Researcher: We start from a three-letter-named minibinder of 91 residues and its target, the Ribonuclease P protein component from Sphingobacteriaceae, which may be just one domain of that protein. In bacteria, this protein helps a catalytic RNA trim precursor transfer RNAs.
Target sequence: MNTFHKEERLCSRKYLDLLFKNGSSFLLYPFRISYLFVPEAAAFPAQIVINVAKKRYKRAVDRNLLKRRTREVYRLHKQEFLYQHLAQPDRQLLLAVQFVGKQKYAFPFLEKKLCAALKKLTTSLEDVQGS
Starting binder sequence: MSREEREAAIKQMIDIYAELMIEDGYSPALVRRLRRIFTSLGEAFLDDPDNFDYEAAAESGRVGGVSAREQKIIRMNTEGFVDQMKDLRDQ
How does the binder sit?

Modeller: It lays two of its helices, the first and the fourth, against the target. In helix 1, binder Tyr17 and Leu20 rest on target Leu27, while binder Ile16 and Met13 lie against target Tyr29. Binder Glu19 forms salt bridges with target Lys55 and Arg56, and binder Glu23 and Asp24 pair with target Arg32. In helix 4, binder Lys72 hydrogen-bonds to target Ser124, binder Met76 sits among target Phe26, Lys120 and Ser124, and binder Asp83 and Asp87 face target Lys113. So the contact surface mixes a greasy, aromatic strand with many positive charges.

Researcher: How firm is all this?

Modeller: Structures and binding outcomes alike are computed here, not measured in a laboratory. Whether any of these designs really binds is unknown.

Researcher: First round: Glu19 to Lys, in helix 1. Is the variant a tighter or a looser binder than the incumbent, which for now is the starting design?

Modeller: Glu19 holds salt bridges with target Lys55 and Arg56. The swap is predicted to make a looser binder, so the incumbent stays. Lys19 puts its positive charge close to target Lys55, and like charges repel, which probably accounts for much of the loss. New hydrogen bonds from binder Tyr26 to target Ser25 don't make up for it.

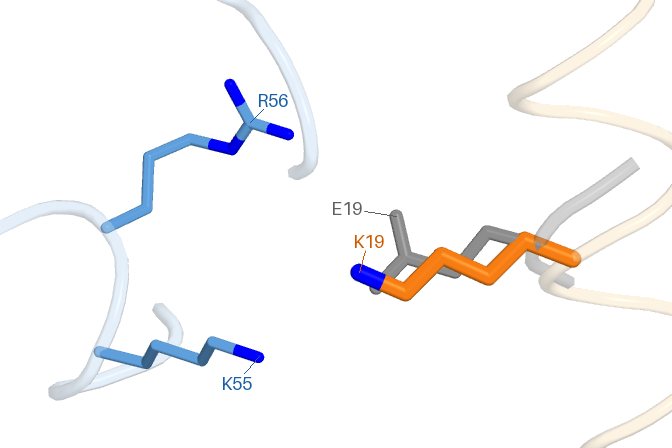
Glu19 to Lys, with the old side chain in gray, the new one in orange, and target Lys55 and Arg56 in blue. Here and below, any dashes link polar atoms that lie close in one sampled model; the discussion ignores those that don't recur across predictions.

Researcher: Next, one turn along the same helix, Leu20 to Lys. Better, worse or a tie?

Modeller: Leu20 rests on target Leu27 and Arg32. The prediction is worse, by a large margin, and the incumbent is unchanged. Lys20 still lies against target Arg32 and reaches target Val100, but it loses target Leu27. A likely reason is that a charged side chain is a poor replacement for a greasy one here, all the more so beside a positive arginine.

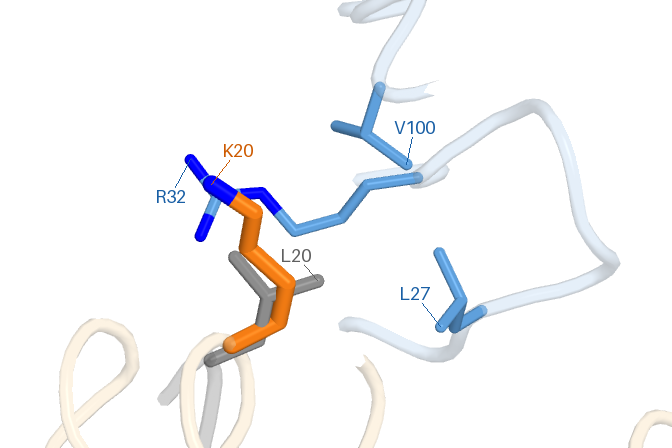
Leu20 to Lys, drawn with target Leu27, Arg32 and Val100.

Researcher: Over to helix 4: Ile73 to His. Does it help or hurt?

Modeller: Ile73 lies against target Ser24. The swap is expected to hurt, and the incumbent holds. His73 gains a hydrogen bond to the backbone of target Ser25, yet its neighbors suffer: binder Arg69 loses its hydrogen bond to target Ser24, and binder Lys72 loses part of its hold on target Ser124. The new polar contact seems not to repay what goes missing around it.

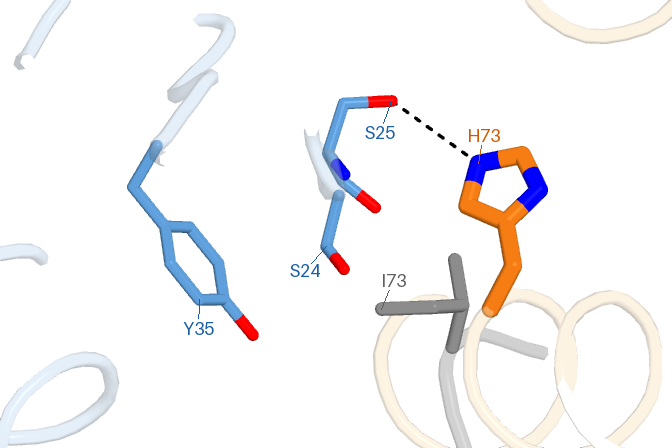
Ile73 to His, drawn with target Ser24, Ser25 and Tyr35.

Researcher: Further down helix 4, Asp83 to Glu keeps the charge and adds length. Is it an improvement over the incumbent?

Modeller: Asp83 makes a salt bridge with target Lys113. By prediction, no: it's a step backward, and the incumbent remains. Glu83 finds no lasting contact with the target, so the salt bridge is gone. The negative charge is the same, which suggests that the longer side chain fits this spot less well.

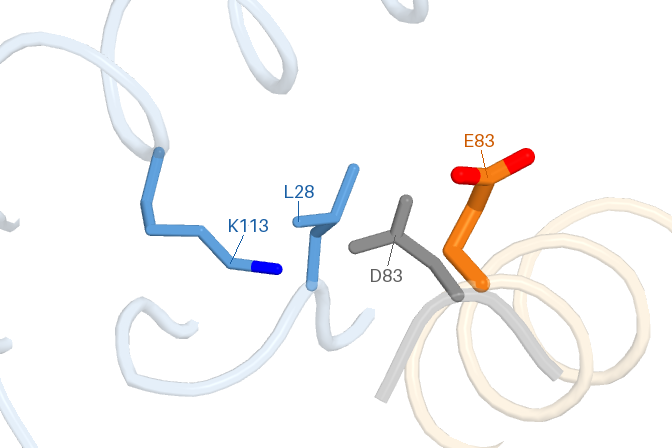
Asp83 to Glu, drawn with target Leu28 and Lys113.

Researcher: Gly80 to Phe, also in helix 4. Tighter or looser?

Modeller: Gly80 only grazes target Leu27. The variant is predicted to be much looser, and the incumbent stays put. The model can't settle on a reliable placement for this version, so there are no new contacts to read. Going from no side chain to a large ring where the helix runs close to the target probably creates a crowding problem.

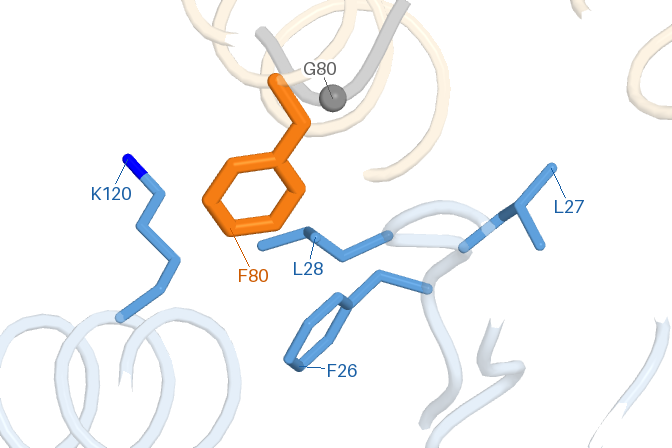
Gly80 to Phe, drawn with target Phe26, Leu27, Leu28 and Lys120.

Researcher: Now Ala9 to Lys, near the start of helix 1. Better, worse or a tie?

Modeller: Ala9 has no lasting contact with the target. The swap is predicted to be better, so the design with Lys9 becomes the incumbent. Lys9 doesn't hold on to the target either. Elsewhere, binder Leu20 now also meets target Val100 and binder Glu23 pairs with target Lys55, while binder Asp24 drops its hydrogen bond to target Ser25. The contacts don't explain how a change at position 9 brings this about.

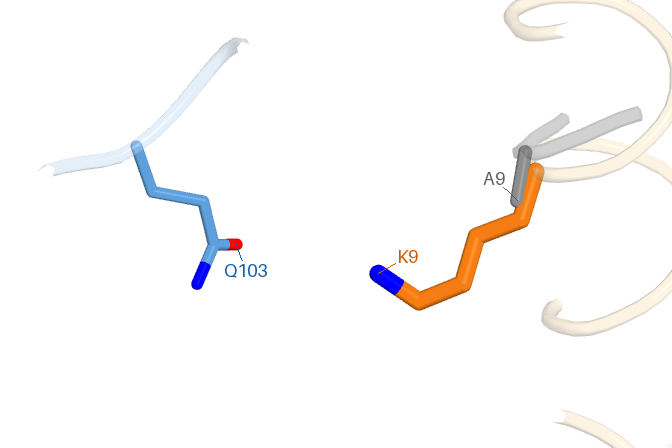
Ala9 to Lys, drawn with target Gln103.

Researcher: On that new incumbent, Glu19 to Arg. Does it help or hurt?

Modeller: Glu19 still bridges target Lys55 and Arg56. The swap is predicted to hurt, and the Lys9 design remains the incumbent. Arg19 ends up near target Arg56 and Lys102, positive against positive, and binder Glu23 loses its salt bridge with target Lys55. Repulsion is the likely reason, as it was for lysine at this position.

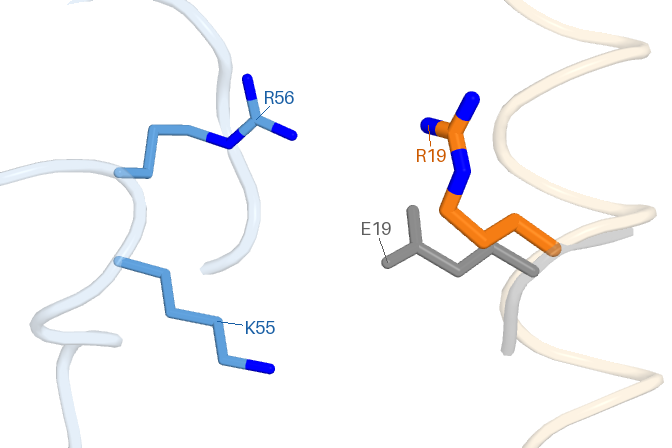
Glu19 to Arg, drawn with target Lys55 and Arg56.

Researcher: Gln84 to Asp, toward the end of helix 4. An improvement?

Modeller: Gln84 lightly touches target Tyr29 and Lys113. The predicted answer is no, it's a large step backward, and the incumbent is kept. No dependable placement comes out for the Asp84 version. A negative charge might have been expected to suit target Lys113, so charge alone doesn't explain the result; the shorter side chain, without glutamine's amide, may be part of it.

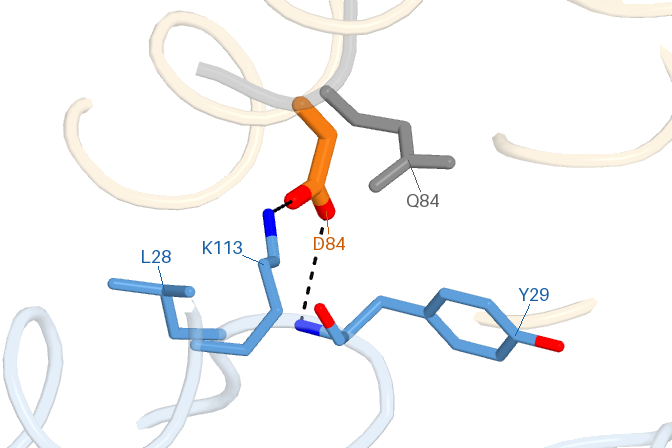
Gln84 to Asp, drawn with target Leu28, Tyr29 and Lys113.

Researcher: Lys72 to Asn, in helix 4. Tighter or looser than the incumbent?

Modeller: Lys72 hydrogen-bonds to the backbone of target Ser124 and lies against that residue. The variant is predicted to be looser, and the incumbent carries on. Asn72 switches to a hydrogen bond with target Tyr35 and gives up target Ser124. Binder Tyr26 and Asp24 gain hydrogen bonds to target Ser25, but these don't rescue it. Asparagine is probably too short to keep the lysine's contacts.

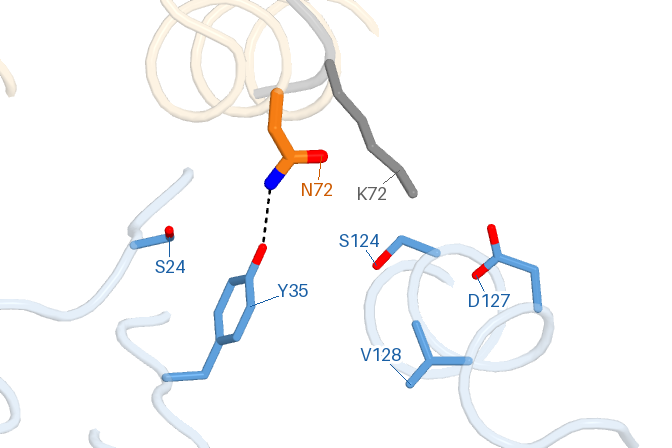
Lys72 to Asn, drawn with target Ser24, Tyr35, Ser124, Asp127 and Val128.

Researcher: Ile16 to Asp, in helix 1, puts an acid near a target lysine. Better, worse or a tie?

Modeller: Ile16 rests on target Tyr29 and Lys102. The prediction is worse, so the incumbent doesn't change. Asp16 does form a salt bridge with target Lys102, but the greasy contact with target Tyr29 is lost, and binder Glu19 lets go of target Arg56. The gained salt bridge apparently doesn't pay for the lost greasy surface.

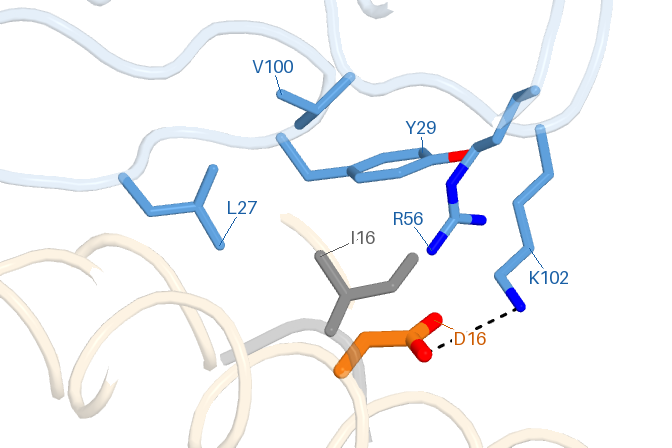
Ile16 to Asp, drawn with target Leu27, Tyr29, Arg56, Val100 and Lys102.

Researcher: Back at position 83, Asp83 to Ala. Help or hurt?

Modeller: Asp83 holds its salt bridge with target Lys113. The swap is predicted to hurt badly, and the incumbent stands. The model gives no trustworthy placement for the Ala83 version. Alanine has no charge to offer the target lysine, which is the likeliest reason.

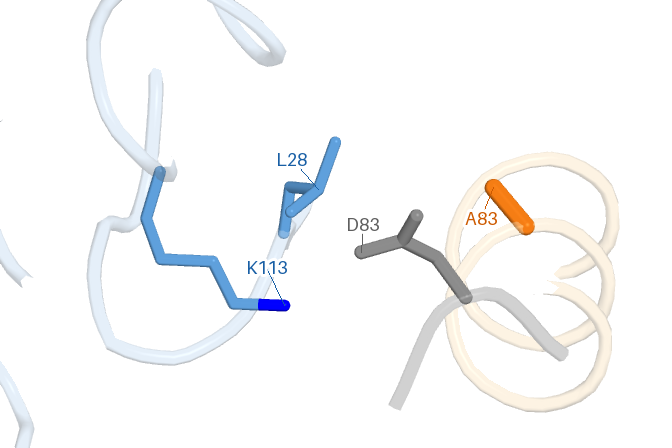
Asp83 to Ala, drawn with target Leu28 and Lys113.

Researcher: Position 20 again, this time Leu20 to Phe. An improvement over the incumbent?

Modeller: Leu20 now touches target Leu27, Arg32 and Val100. The predicted answer is yes, an improvement, and Phe20 joins Lys9 in the incumbent. Phe20 lies across target Ser25, Phe26, Leu27 and Arg32, letting go of target Val100. Binder Asp87 also meets target Lys113. The larger aromatic side chain probably covers more of the greasy strand than leucine does.

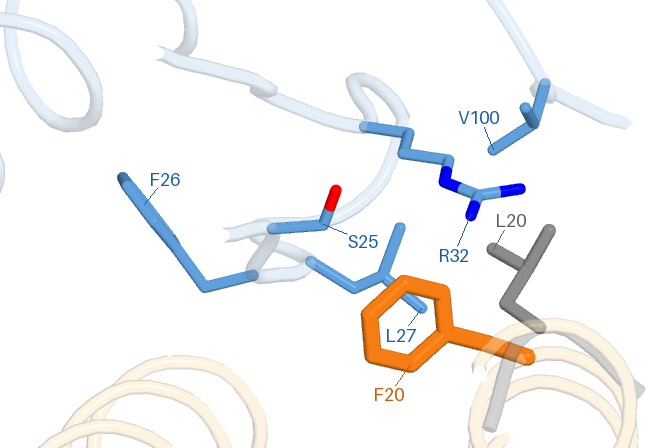
Leu20 to Phe, drawn with target Ser25, Phe26, Leu27, Arg32 and Val100.

Researcher: Val82 to Ala, in helix 4. Tighter or looser?

Modeller: Val82 has no lasting contact with the target. The variant is predicted to be tighter, so Ala82 is carried forward with Lys9 and Phe20. Ala82 doesn't touch the target either. Other residues shift: binder Met13 lies against target Tyr29, binder Tyr17 hydrogen-bonds to the backbone of target Tyr29, and binder Ile73 reaches target Tyr35, while binder Asp87 loses its contact with target Lys113. Why a trim at position 82 should do this isn't clear from the contacts.

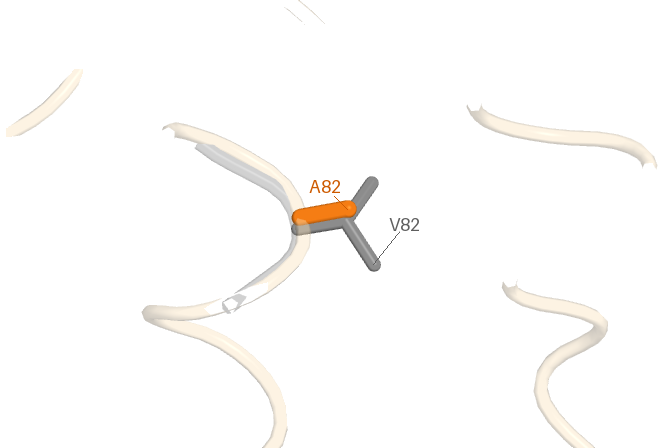
Val82 to Ala, with no target residue close enough to be drawn.

Researcher: Gln84 to Asp once more, now on this incumbent. Better, worse or a tie?

Modeller: Here Gln84 has a fuller role, hydrogen-bonding to the backbone of target Tyr29 and lying against its side chain. The prediction is again much worse, and the incumbent is untouched. As before, no reliable placement emerges for Asp84. The shorter acid probably can't replace what glutamine does beside target Tyr29.

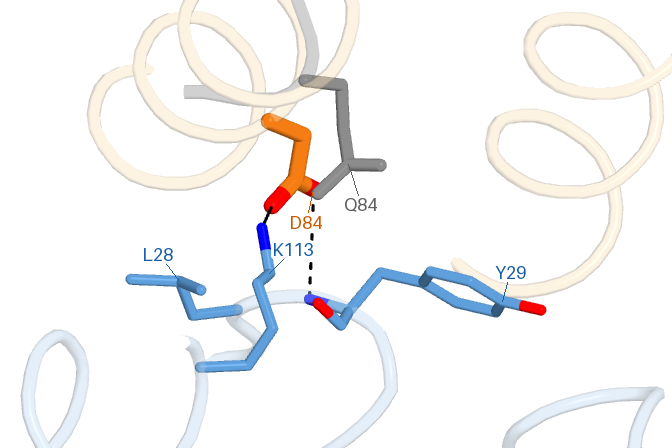
Gln84 to Asp on the later incumbent, drawn with target Leu28, Tyr29 and Lys113.

Researcher: Met13 to Ile, in helix 1, trades one greasy residue for another. Help or hurt?

Modeller: Met13 lies against target Tyr29. The swap is expected to hurt, and the incumbent keeps its place. Ile13 has no lasting contact with the target. Binder Tyr17 also loses its hydrogen bond to the backbone of target Tyr29, and binder Ile73 loses target Tyr35. Isoleucine is greasy too, so the likely difference is methionine's longer, more flexible side chain.

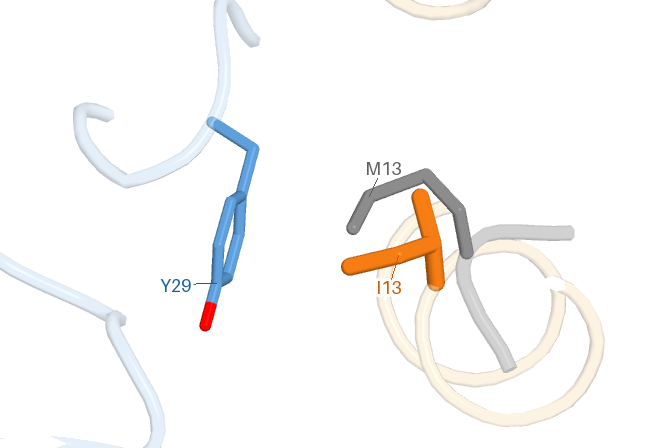
Met13 to Ile, drawn with target Tyr29.

Researcher: Lys72 to Ile, in helix 4. Is it an improvement?

Modeller: Lys72 hydrogen-bonds to target Ser124, both side chain and backbone, and lies against target Ser124 and Val128. By prediction, no: it's a big step backward, and the incumbent stays. Ile72 merely brushes target Tyr35 and Ser124. In helix 1, binder Met13 loses target Tyr29 and binder Glu19 loses target Arg56. Isoleucine can't form the lysine's side-chain hydrogen bonds, which is probably a large part of the problem.

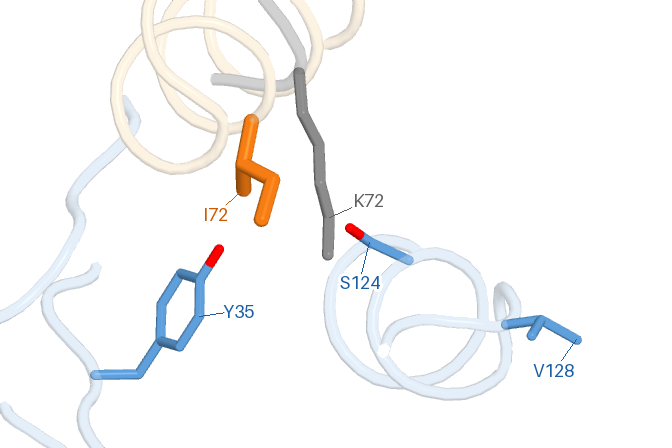
Lys72 to Ile, drawn with target Tyr35, Ser124 and Val128.

Researcher: Gln12 to Glu, in helix 1, facing a target lysine. Tighter, looser or neither?

Modeller: Gln12 makes only light contact with target Lys102. Neither: predicted affinity matches the incumbent, which is kept. Glu12 touches target Lys102 just as lightly, with no salt bridge, and binder Ile73 loses target Tyr35. With so slight a contact, the added charge probably has little to act on.

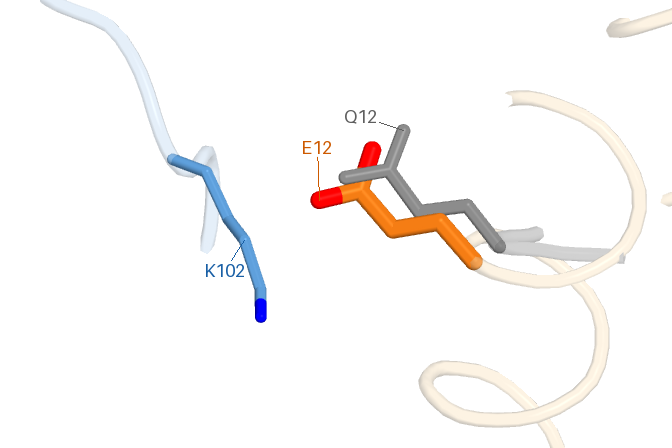
Gln12 to Glu, drawn with target Lys102.

Researcher: Tyr17 to Asn, in the middle of helix 1. Better, worse or a tie?

Modeller: Tyr17 hydrogen-bonds to the backbone of target Leu27 and Tyr29 and lies against target Leu27. The prediction is much worse, and the incumbent remains. Asn17 still touches target Leu27 but loses both hydrogen bonds, and the whole binder shifts on the target. Binder Phe20 then leaves target Ser25, Phe26 and Leu27 for target Val100. Asparagine is smaller and has no aromatic ring, so it probably can't anchor the helix as tyrosine does.

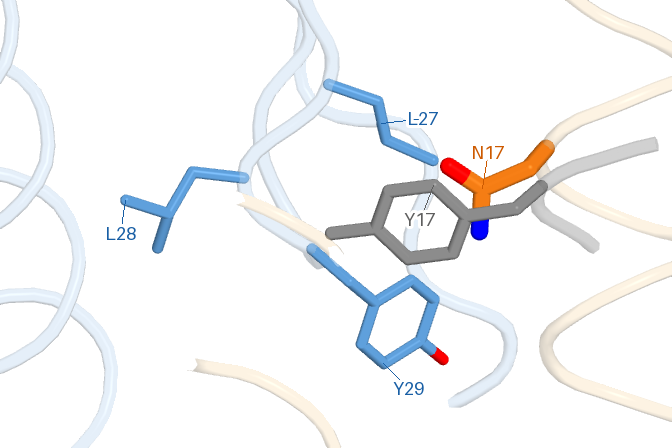
Tyr17 to Asn, drawn with target Leu27, Leu28 and Tyr29.

Researcher: Phe20 back to Leu, with Lys9 and Ala82 kept. Help or hurt?

Modeller: Phe20 covers target Ser25, Phe26, Leu27 and Arg32. Going back is predicted to hurt badly, so the incumbent keeps Phe20. Leu20 touches only target Leu27 and Val100. Binder Glu19 swaps its salt bridges with target Lys55 and Arg56 for one with target Lys102, and binder Tyr17 loses its hydrogen bond to the backbone of target Leu27. The smaller side chain likely leaves part of the greasy strand uncovered.

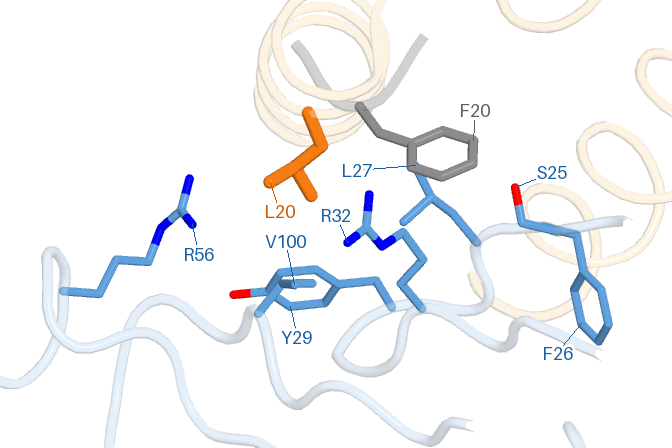
Phe20 to Leu, drawn with target Ser25, Phe26, Leu27, Tyr29, Arg32, Arg56 and Val100.

Researcher: So which design comes out best overall?

Modeller: The incumbent with Lys9, Phe20 and Ala82. It is predicted to bind far better than the starting design.
Best design sequence: MSREEREAKIKQMIDIYAEFMIEDGYSPALVRRLRRIFTSLGEAFLDDPDNFDYEAAAESGRVGGVSAREQKIIRMNTEGFADQMKDLRDQ

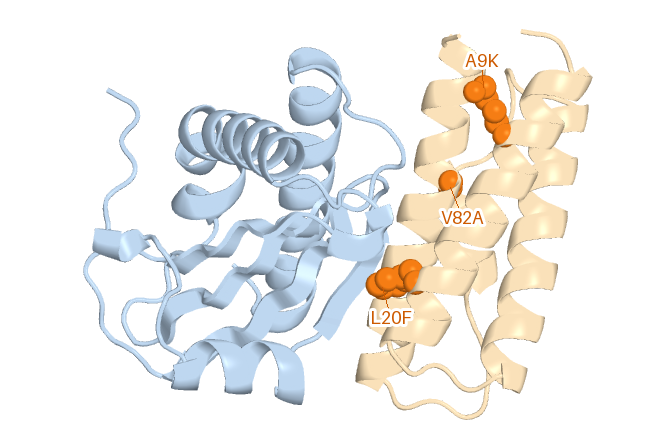
The whole final complex, with the target in pale blue, the binder in pale orange, and the side chains that differ from the start as orange spheres.

Researcher: What does this target want from a binder?

Modeller: The predictions favor a greasy, aromatic center with acids around it. At position 20, phenylalanine does better than leucine, and lysine does badly. Position 17 favors tyrosine, which pairs a ring with hydrogen bonds to the target strand's backbone. Positions 13 and 16 favor methionine and isoleucine against target Tyr29, and position 73 favors isoleucine over histidine.

Researcher: And the charges?

Modeller: The target offers many lysines and arginines, so acids suit the positions that face them. Glutamate fits position 19, where both lysine and arginine are predicted to hurt. Aspartate fits position 83, where glutamate loses the salt bridge and alanine does worse still. Binder Glu23, Asp24, Glu79 and Asp87 also form salt bridges in the final model, but no swap tests them. An acid isn't welcome everywhere, though: aspartate fails at 16 and 84, and glutamate at 12 changes nothing. Position 84 favors glutamine, and position 72 favors a long lysine that can reach target Ser124.

Researcher: What should a designer avoid?

Modeller: Positive charge at 19 or 20, bulk at Gly80, and trading a well-placed greasy contact for a lone polar one. The gains from Lys9 and Ala82 are worth keeping, but neither residue touches the target, so they offer no clear rule about contact chemistry.